# Reading a nanobody interface with polyketide cyclase, swap by swap

The starting design was a nanobody (VHH) modelled against a polyketide cyclase from Mycobacteriaceae, with all three of its binding loops (CDRs) on the target. Every structure and outcome here is a computed prediction, untested by experiment.

Target sequence: MVELYNLELWNNQRYDLVDEIIADTMVRHEVGESHTLSRADARKRVEDMWEQFESLTFVLNSVIADEDGQHVAIVYDSTISAKDGSEFKIASIEVFKVVDGRITDVWNCGYGQGVWS

Starting nanobody: QVQLQESGGGLVQAGGSLRLSCTTSGFTFGYYALSWFRQAPGEEREFVGAIILAGDYTDYADSVEGRFTISRDNAKNTFYLQMNSLKTEDTAVYYCARSSDMFLIGKREEDLSVWGQGTQVTVSS

Co-folded model of the target and the binder:
């Protein structure tokens, strides 16, 4: 599910996968606040990014699951190409909670500029 | 509590310069895209420019590109709008705002989750 979220929904705009990979709601946990997204909100978030930028490419450097598979951590970076030809890179670590094969929660600690070394 | 507060507005003659500040609190500075909007009397709020702090990436409305510059001071949790070559058409209340998403630049009012109170900029001929 987490690999489908990053590599297919985001990289390949596979909006048809939303019902398969995201629970009825997904809570994004950020330091100090949280945001609850419907499946429609989660889809719109990806659509809006592709509307703003020429391309997005997520790379999963590492994927670590706990013993029962309910928590999955990723180490990733993304290359974002703007429509004016400029480019920037961001990197982060996120932890996903998966219940009944669908993502219910994501924890993010912020973004660094660049890629993992 | 997430808060944004603009300062630095005022009266300036056309061709002049002015620097606005937006001081933030209640969230980790650097995690979000931050935007400047403006609203002239009787108009809708319009996008001026934004920064994705994590990527140090800036984007500007066509009407201000080349004249306005966004910068930041991480130590003060503050970002700035440097306005040069001001025109009477730049007269507006200027707002800073934070996006609801760490990736997405908020170019429409619906994309922004927290707004400042606004600061008046008046450009006289």
């Amino acid at each position: 599910m987490v690999e489908l979220y990053n590599l297919e929904l985001w990289n390949n705009q596979r909006y048809d996968l939303v019902d398969e990979i995201i629970a009825d709601t997904m809570v994004r946990h950020e330091v100090g606040e949280s945001h609850t997204l419907s499946r429609a909100d989660a889809r719109k978030r990806v659509e809006d990014m592709w509307e703003q930028f020429e391309s997005l490419t997520f790379v999963l450097n590492s994927v670590i699951a706990d013993e029962d598979g309910q928590h999955v951590a990723i180490v990733y970076d993304s290359t974002i190409s703007a429509k004016d030809g400029s480019e920037f890179k961001i990197a982060s670590i996120e932890v996903f909670k998966v219940v009944d094969g669908r993502i219910t929660d994501v924890w993010n600690c912020g973004y660094g500029q660049g890629v993992w070394s | 509590q997430v808060q944004l507060q603009e300062s630095g507005g005022g009266l300036v003659q056309a061709g002049g310069s002015l620097r606005l500040s937006c001081t933030t609190s209640g969230f980790t500075f650097g995690y979000y895209a931050l935007s400047w909007f403006r609203q002239a009397p009787g108009e809708e709020r319009e996008f001026v420019g934004a920064i994705i702090l994590a990527g140090d990436y800036t984007d500007y409305a066509d009407s201000v590109e080349g004249r306005f510059t966004i910068s930041r001071d991480n130590a003060k949790n503050t970002f700035y709008l440097q306005m040069n070559s001001l025109k009477t058409e730049d007269t507006a209340v200027y707002y800073c705002a934070r996006s609801s998403d760490m990736f997405l630049i908020g170019k429409r009012e619906e994309d922004l989750s927290v707004w400042g109170q606004g600061t008046q900029v008046t450009v006289s001929s």

Residues are numbered sequentially along each chain, without an antibody numbering scheme. In CDR1, Y31 lay against the target loop at C109 and G110, while Y32 hydrogen-bonded to target E30 and E33. In CDR2, I52 and Y57 met target F88. In CDR3, F103 nestled among target M49, I80, I90 and Y111, and R98, D101 and R108 formed salt bridges with target E33, R45 and D48, respectively.

Each variant was built on the best design so far, called the baseline, and compared with it.

## 1. T28Y/I52V/G55N/F103S

The binder with T28Y/I52V/G55N/F103S was predicted to bind far less avidly than the baseline. It could not be placed reliably on the target, so its contacts are unknown. Small, polar serine seems a poor substitute for F103 in a hydrophobic patch, but the CDR2 swaps could also have disturbed contacts with target F88 and Q113.

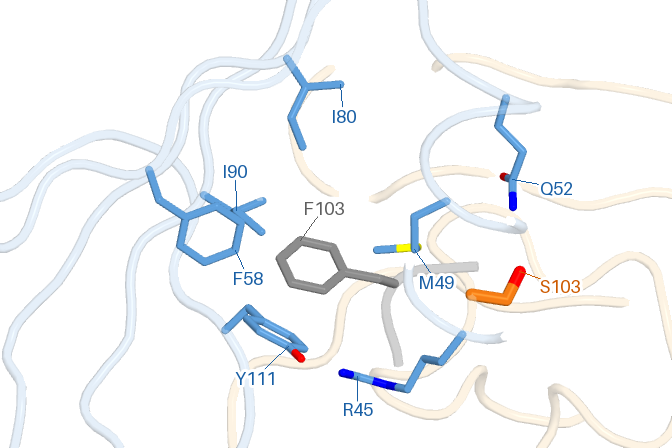
F103S near target M49, I80, I90 and Y111, with the old side chain gray, the new one orange and target residues blue. In every panel, a dashed line is a polar contact in that particular model; the text counts only contacts that most of the models share.

## 2. M102Y

With M102Y, the modelled binder gripped the target about the same, and the baseline stayed. The CDR3 tyrosine kept methionine's contacts with target E30 and Y111 and also reached G110. Binder F103 gained a backbone hydrogen bond to target Q52, while binder D101 stopped resting against target R45, apparently an even trade.

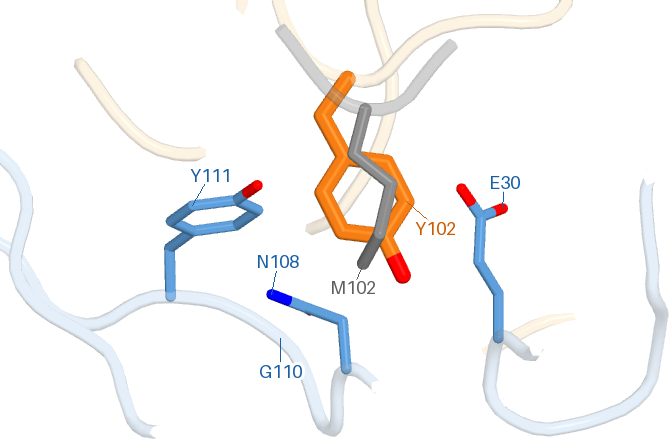
M102Y beside target E30, G110 and Y111.

## 3. Y31H/Y32V/I52Y/Y57H

All told, the Y31H/Y32V/I52Y/Y57H variant was expected to bind more weakly. No dependable pose emerged. Valine cannot make Y32's side-chain hydrogen bonds to target E30 and E33, and both CDR2 residues touching target F88 changed shape, so the loss had several possible sources.

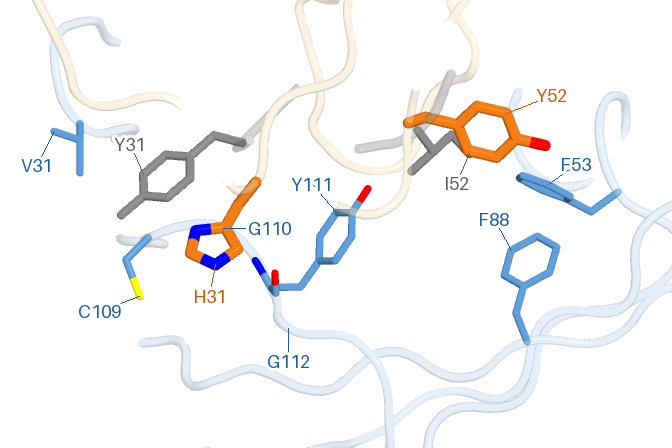
Y31H and I52Y with target F88, C109 and G110.

## 4. Y31S/Y32N/G55T/D101Y

Predicted binding strength for Y31S/Y32N/G55T/D101Y was lower than for the baseline. Binder S31 found a hydrogen bond to the backbone of target Y111, but the short N32 only grazed target E30. Binder T55 touched target F88 in place of glycine's backbone bond to Q113, and binder Y101 lay against target R45 without a salt bridge. The lost polar interactions probably outweighed the new contacts.

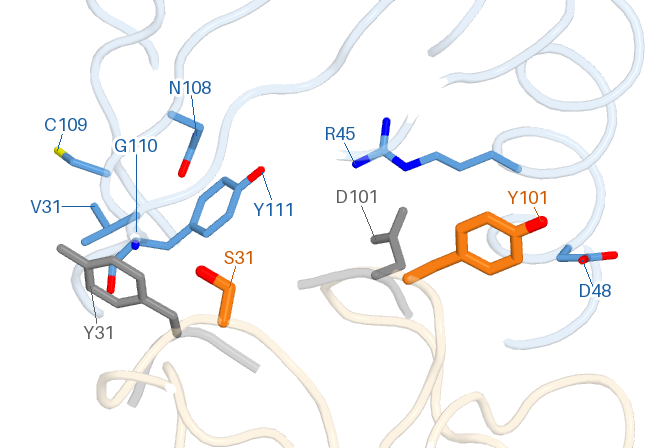
Y31S and D101Y with target R45, C109 and Y111.

## 5. L53A

The binder with L53A was expected to bind about as avidly as the baseline, and the swap was not kept. Neither side chain at this CDR2 position touched the target consistently, which may be why trimming it mattered little. Binder F103 picked up a contact with target F53, to no clear benefit.

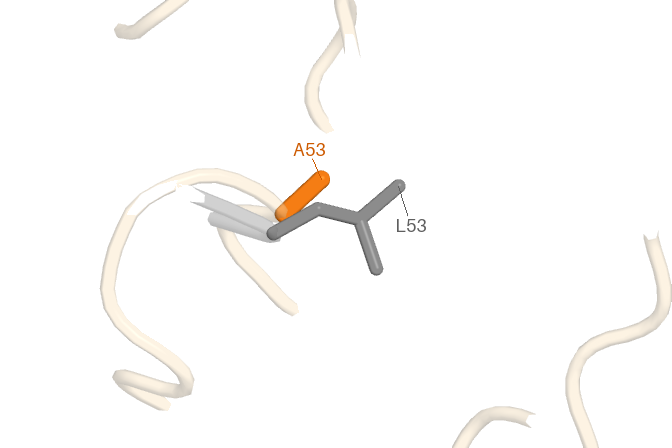
L53A, with no target residue near enough to draw.

## 6. M102L

With M102L, the predicted grip was about the same, leaving the baseline unchanged. Leucine still leaned on target Y111 but no longer reached E30. A hydrophobic side chain of similar size seemed sufficient here.

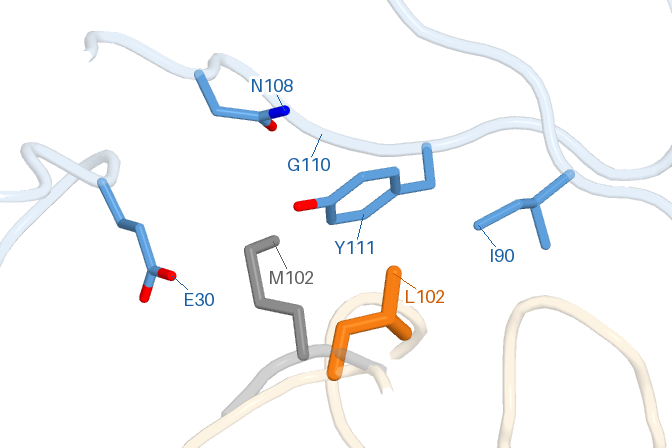
M102L near target E30, I90 and Y111.

## 7. D101H

Overall, the D101H variant was computed to bind more strongly, and it became the baseline. This CDR3 residue gave up its salt bridge to target R45, but histidine still lay against that arginine and added a hydrogen bond to target D48. Removing a negative charge near D48 plausibly helped too.

Elsewhere, binder T28 and Y32 gained hydrogen bonds to the target's V31 backbone and H35, respectively. Binder M102 traded target E30 for I90, and binder F103 lost touch with target Y111.

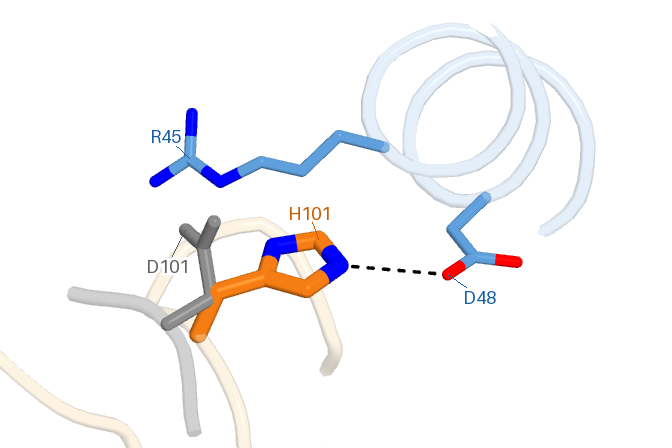
D101H beside target R45 and D48.

## 8. M102Y

Computed binding strength for M102Y, now alongside H101, was lower than for the baseline. The tyrosine hydrogen-bonded to target E30 but lacked methionine's contact with I90. Binder H101 lost its bond to target D48, and binder F103 left target W10 and L56 while regaining Y111. The same swap had been neutral earlier, suggesting that its effect depended on its CDR3 neighbours.

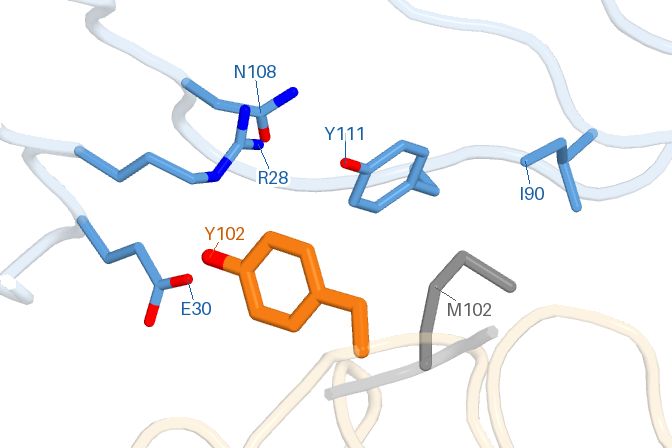
M102Y among target E30, I90 and Y111.

## 9. Y32S/D56R/Y57A/F103N

The binder with Y32S/D56R/Y57A/F103N was predicted to bind far less avidly than the baseline. Its placement was too uncertain to read contacts from. Each CDR lost an aromatic ring: Y32 by the target's glutamates, Y57 against target A82 and F88, and F103 in the hydrophobic patch. Smaller replacements probably left these surfaces poorly covered, although no single swap can be blamed.

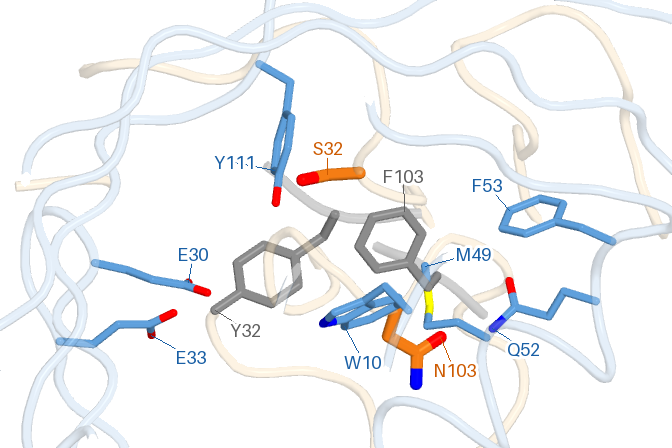
F103N and Y32S with target W10, E30, E33 and M49.

## 10. Y57Q

With Y57Q, the modelled binder gripped the target worse. Glutamine kept this CDR2 position in touch with target F88 but not A82. Binder I52 also slipped off target F88, and binder M102 off target I90. A broad ring seems to suit this nonpolar strand surface better than a flexible amide.

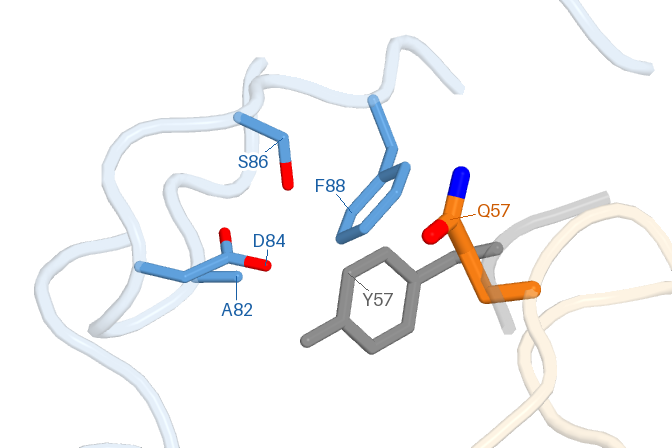
Y57Q near target A82, D84, S86 and F88.

## 11. Y31V

All told, the Y31V variant was predicted to bind more weakly. In the baseline, this CDR1 tyrosine spanned target E30, G110 and Y111, whereas valine reached only Y111. The hydrogen bonds from binder T28 and H101 disappeared as well. Valine offers neither reach nor a polar group, which may explain the loss.

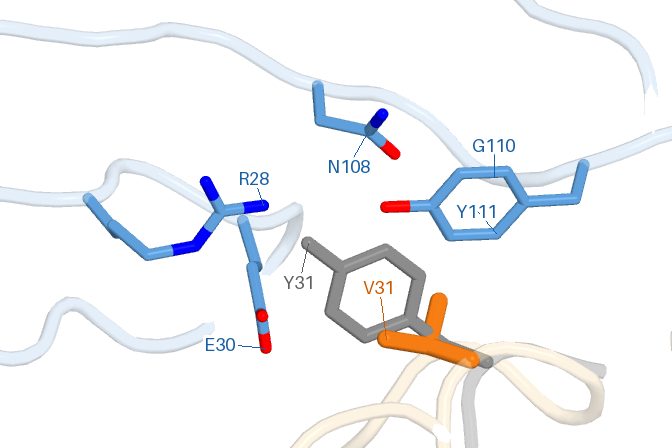
Y31V beside target E30, G110 and Y111.

## 12. Y31N/A54V/M102F/L112Y

Predicted binding strength for Y31N/A54V/M102F/L112Y was roughly level with the baseline, so none of these swaps was carried forward. Binder N31 covered less surface than tyrosine but hydrogen-bonded to the backbone of target Y111. The larger V54 spread across target I90 and the Y111 to Q113 loop, and binder F102 reached target W10, R45 and M49.

Binder position 112 made no lasting contact before or after, while H101 lost its hold on target R45 and D48. Gains and losses may have cancelled.

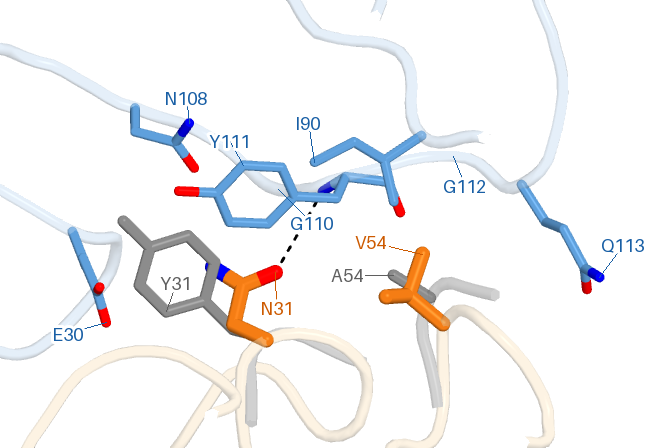
Y31N and A54V with target I90, Y111, G112 and Q113.

## 13. L53A/S100D/M102Y/F103L

The binder with L53A/S100D/M102Y/F103L was expected to bind more avidly than the baseline, and it took over that role. Where S100 had made no stable contact, D100 lay against target H35 and bonded through its backbone to target R45, despite sitting near the like charge of target E33. Binder A53 merely brushed target Q113.

Binder L103 touched less of the hydrophobic patch than phenylalanine had, but kept target M49 and I80 and made a backbone hydrogen bond to Q52. This time, binder Y102 retained both target I90 and Y111 and hydrogen-bonded to Q113. The smaller leucine may have made room for the tyrosine, though no variant isolated that pairing. Binder H101 lost its bond to target D48, so that bond was apparently dispensable here.

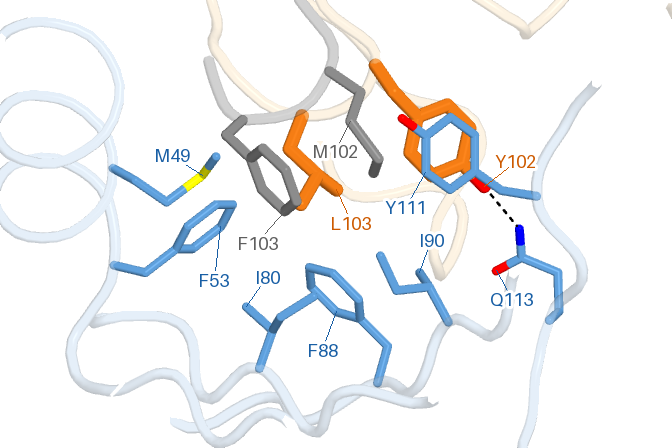
F103L and M102Y among target M49, I80, I90, Y111 and Q113.

## 14. Y32E

With Y32E, the binder was predicted to grip the target far worse. The CDR1 tyrosine had hydrogen-bonded to target E30 and H35 and rested against E30 and E33. Glutamate instead touched target Y111 in a shifted pose, and binder Y31 lost its bonds to target N108. Repulsion from the target's glutamates is a likely cause, along with loss of the ring.

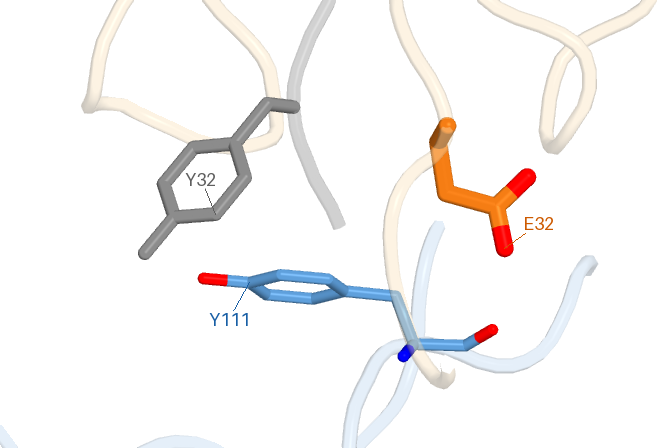
Y32E beside target Y111, with the old binder superimposed on the new pose.

## 15. R98Y

The R98Y variant was computed to bind far more weakly. Arginine at the base of CDR3 had formed a salt bridge with target E33, which neutral tyrosine cannot replace. That is the simplest explanation, but there was no trustworthy pose to check it against.

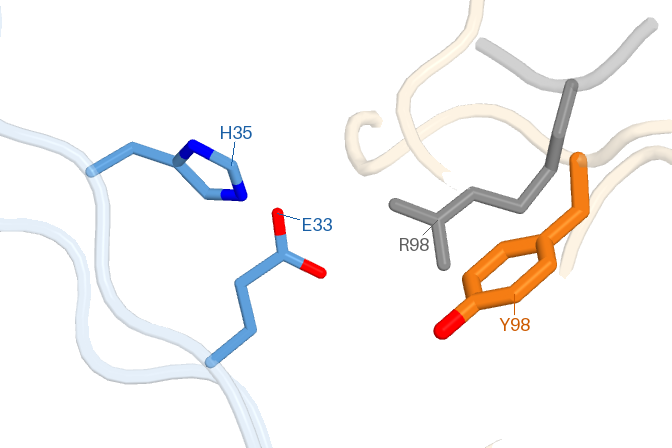
R98Y near target E33 and H35.

## The best design

Variant 13 ranked highest, with predicted binding far better than the start and a moderately confident modelled interface. It carried L53A/S100D/D101H/M102Y/F103L.

Final nanobody: QVQLQESGGGLVQAGGSLRLSCTTSGFTFGYYALSWFRQAPGEEREFVGAIIAAGDYTDYADSVEGRFTISRDNAKNTFYLQMNSLKTEDTAVYYCARSDHYLLIGKREEDLSVWGQGTQVTVSS

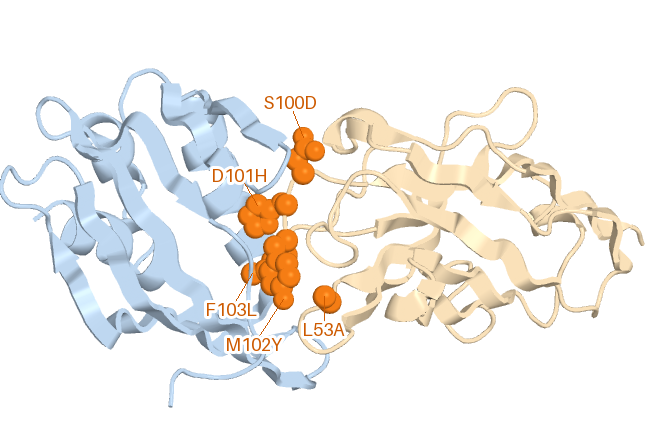
The whole final complex, with the target pale blue, the binder pale orange and side chains that differ from the start as orange spheres.

## What this target wants from a binder

At the target's acidic E30 and E33, the predictions favor a hydrogen-bonding tyrosine at binder position 32 and a positively charged arginine at 98. They also favor tyrosines at binder positions 31 and 57, covering the target's Y111 loop and its A82 and F88 surface, respectively.

Further along CDR3, they favor histidine over aspartate at 101, beside target R45 and D48, and a hydrophobic side chain at 103 against target M49 and I80. Binder position 102 accepted several bulky residues against target Y111, but tyrosine there was part of a gain only alongside A53, D100 and L103, so those swaps are best kept together.

The predictions argue against an acid at binder position 32, losing the charge at 98, and trading the rings at 31 and 57 for valine and glutamine, respectively. Small polar residues at 103 also look risky, although they were tried only in combination with other swaps.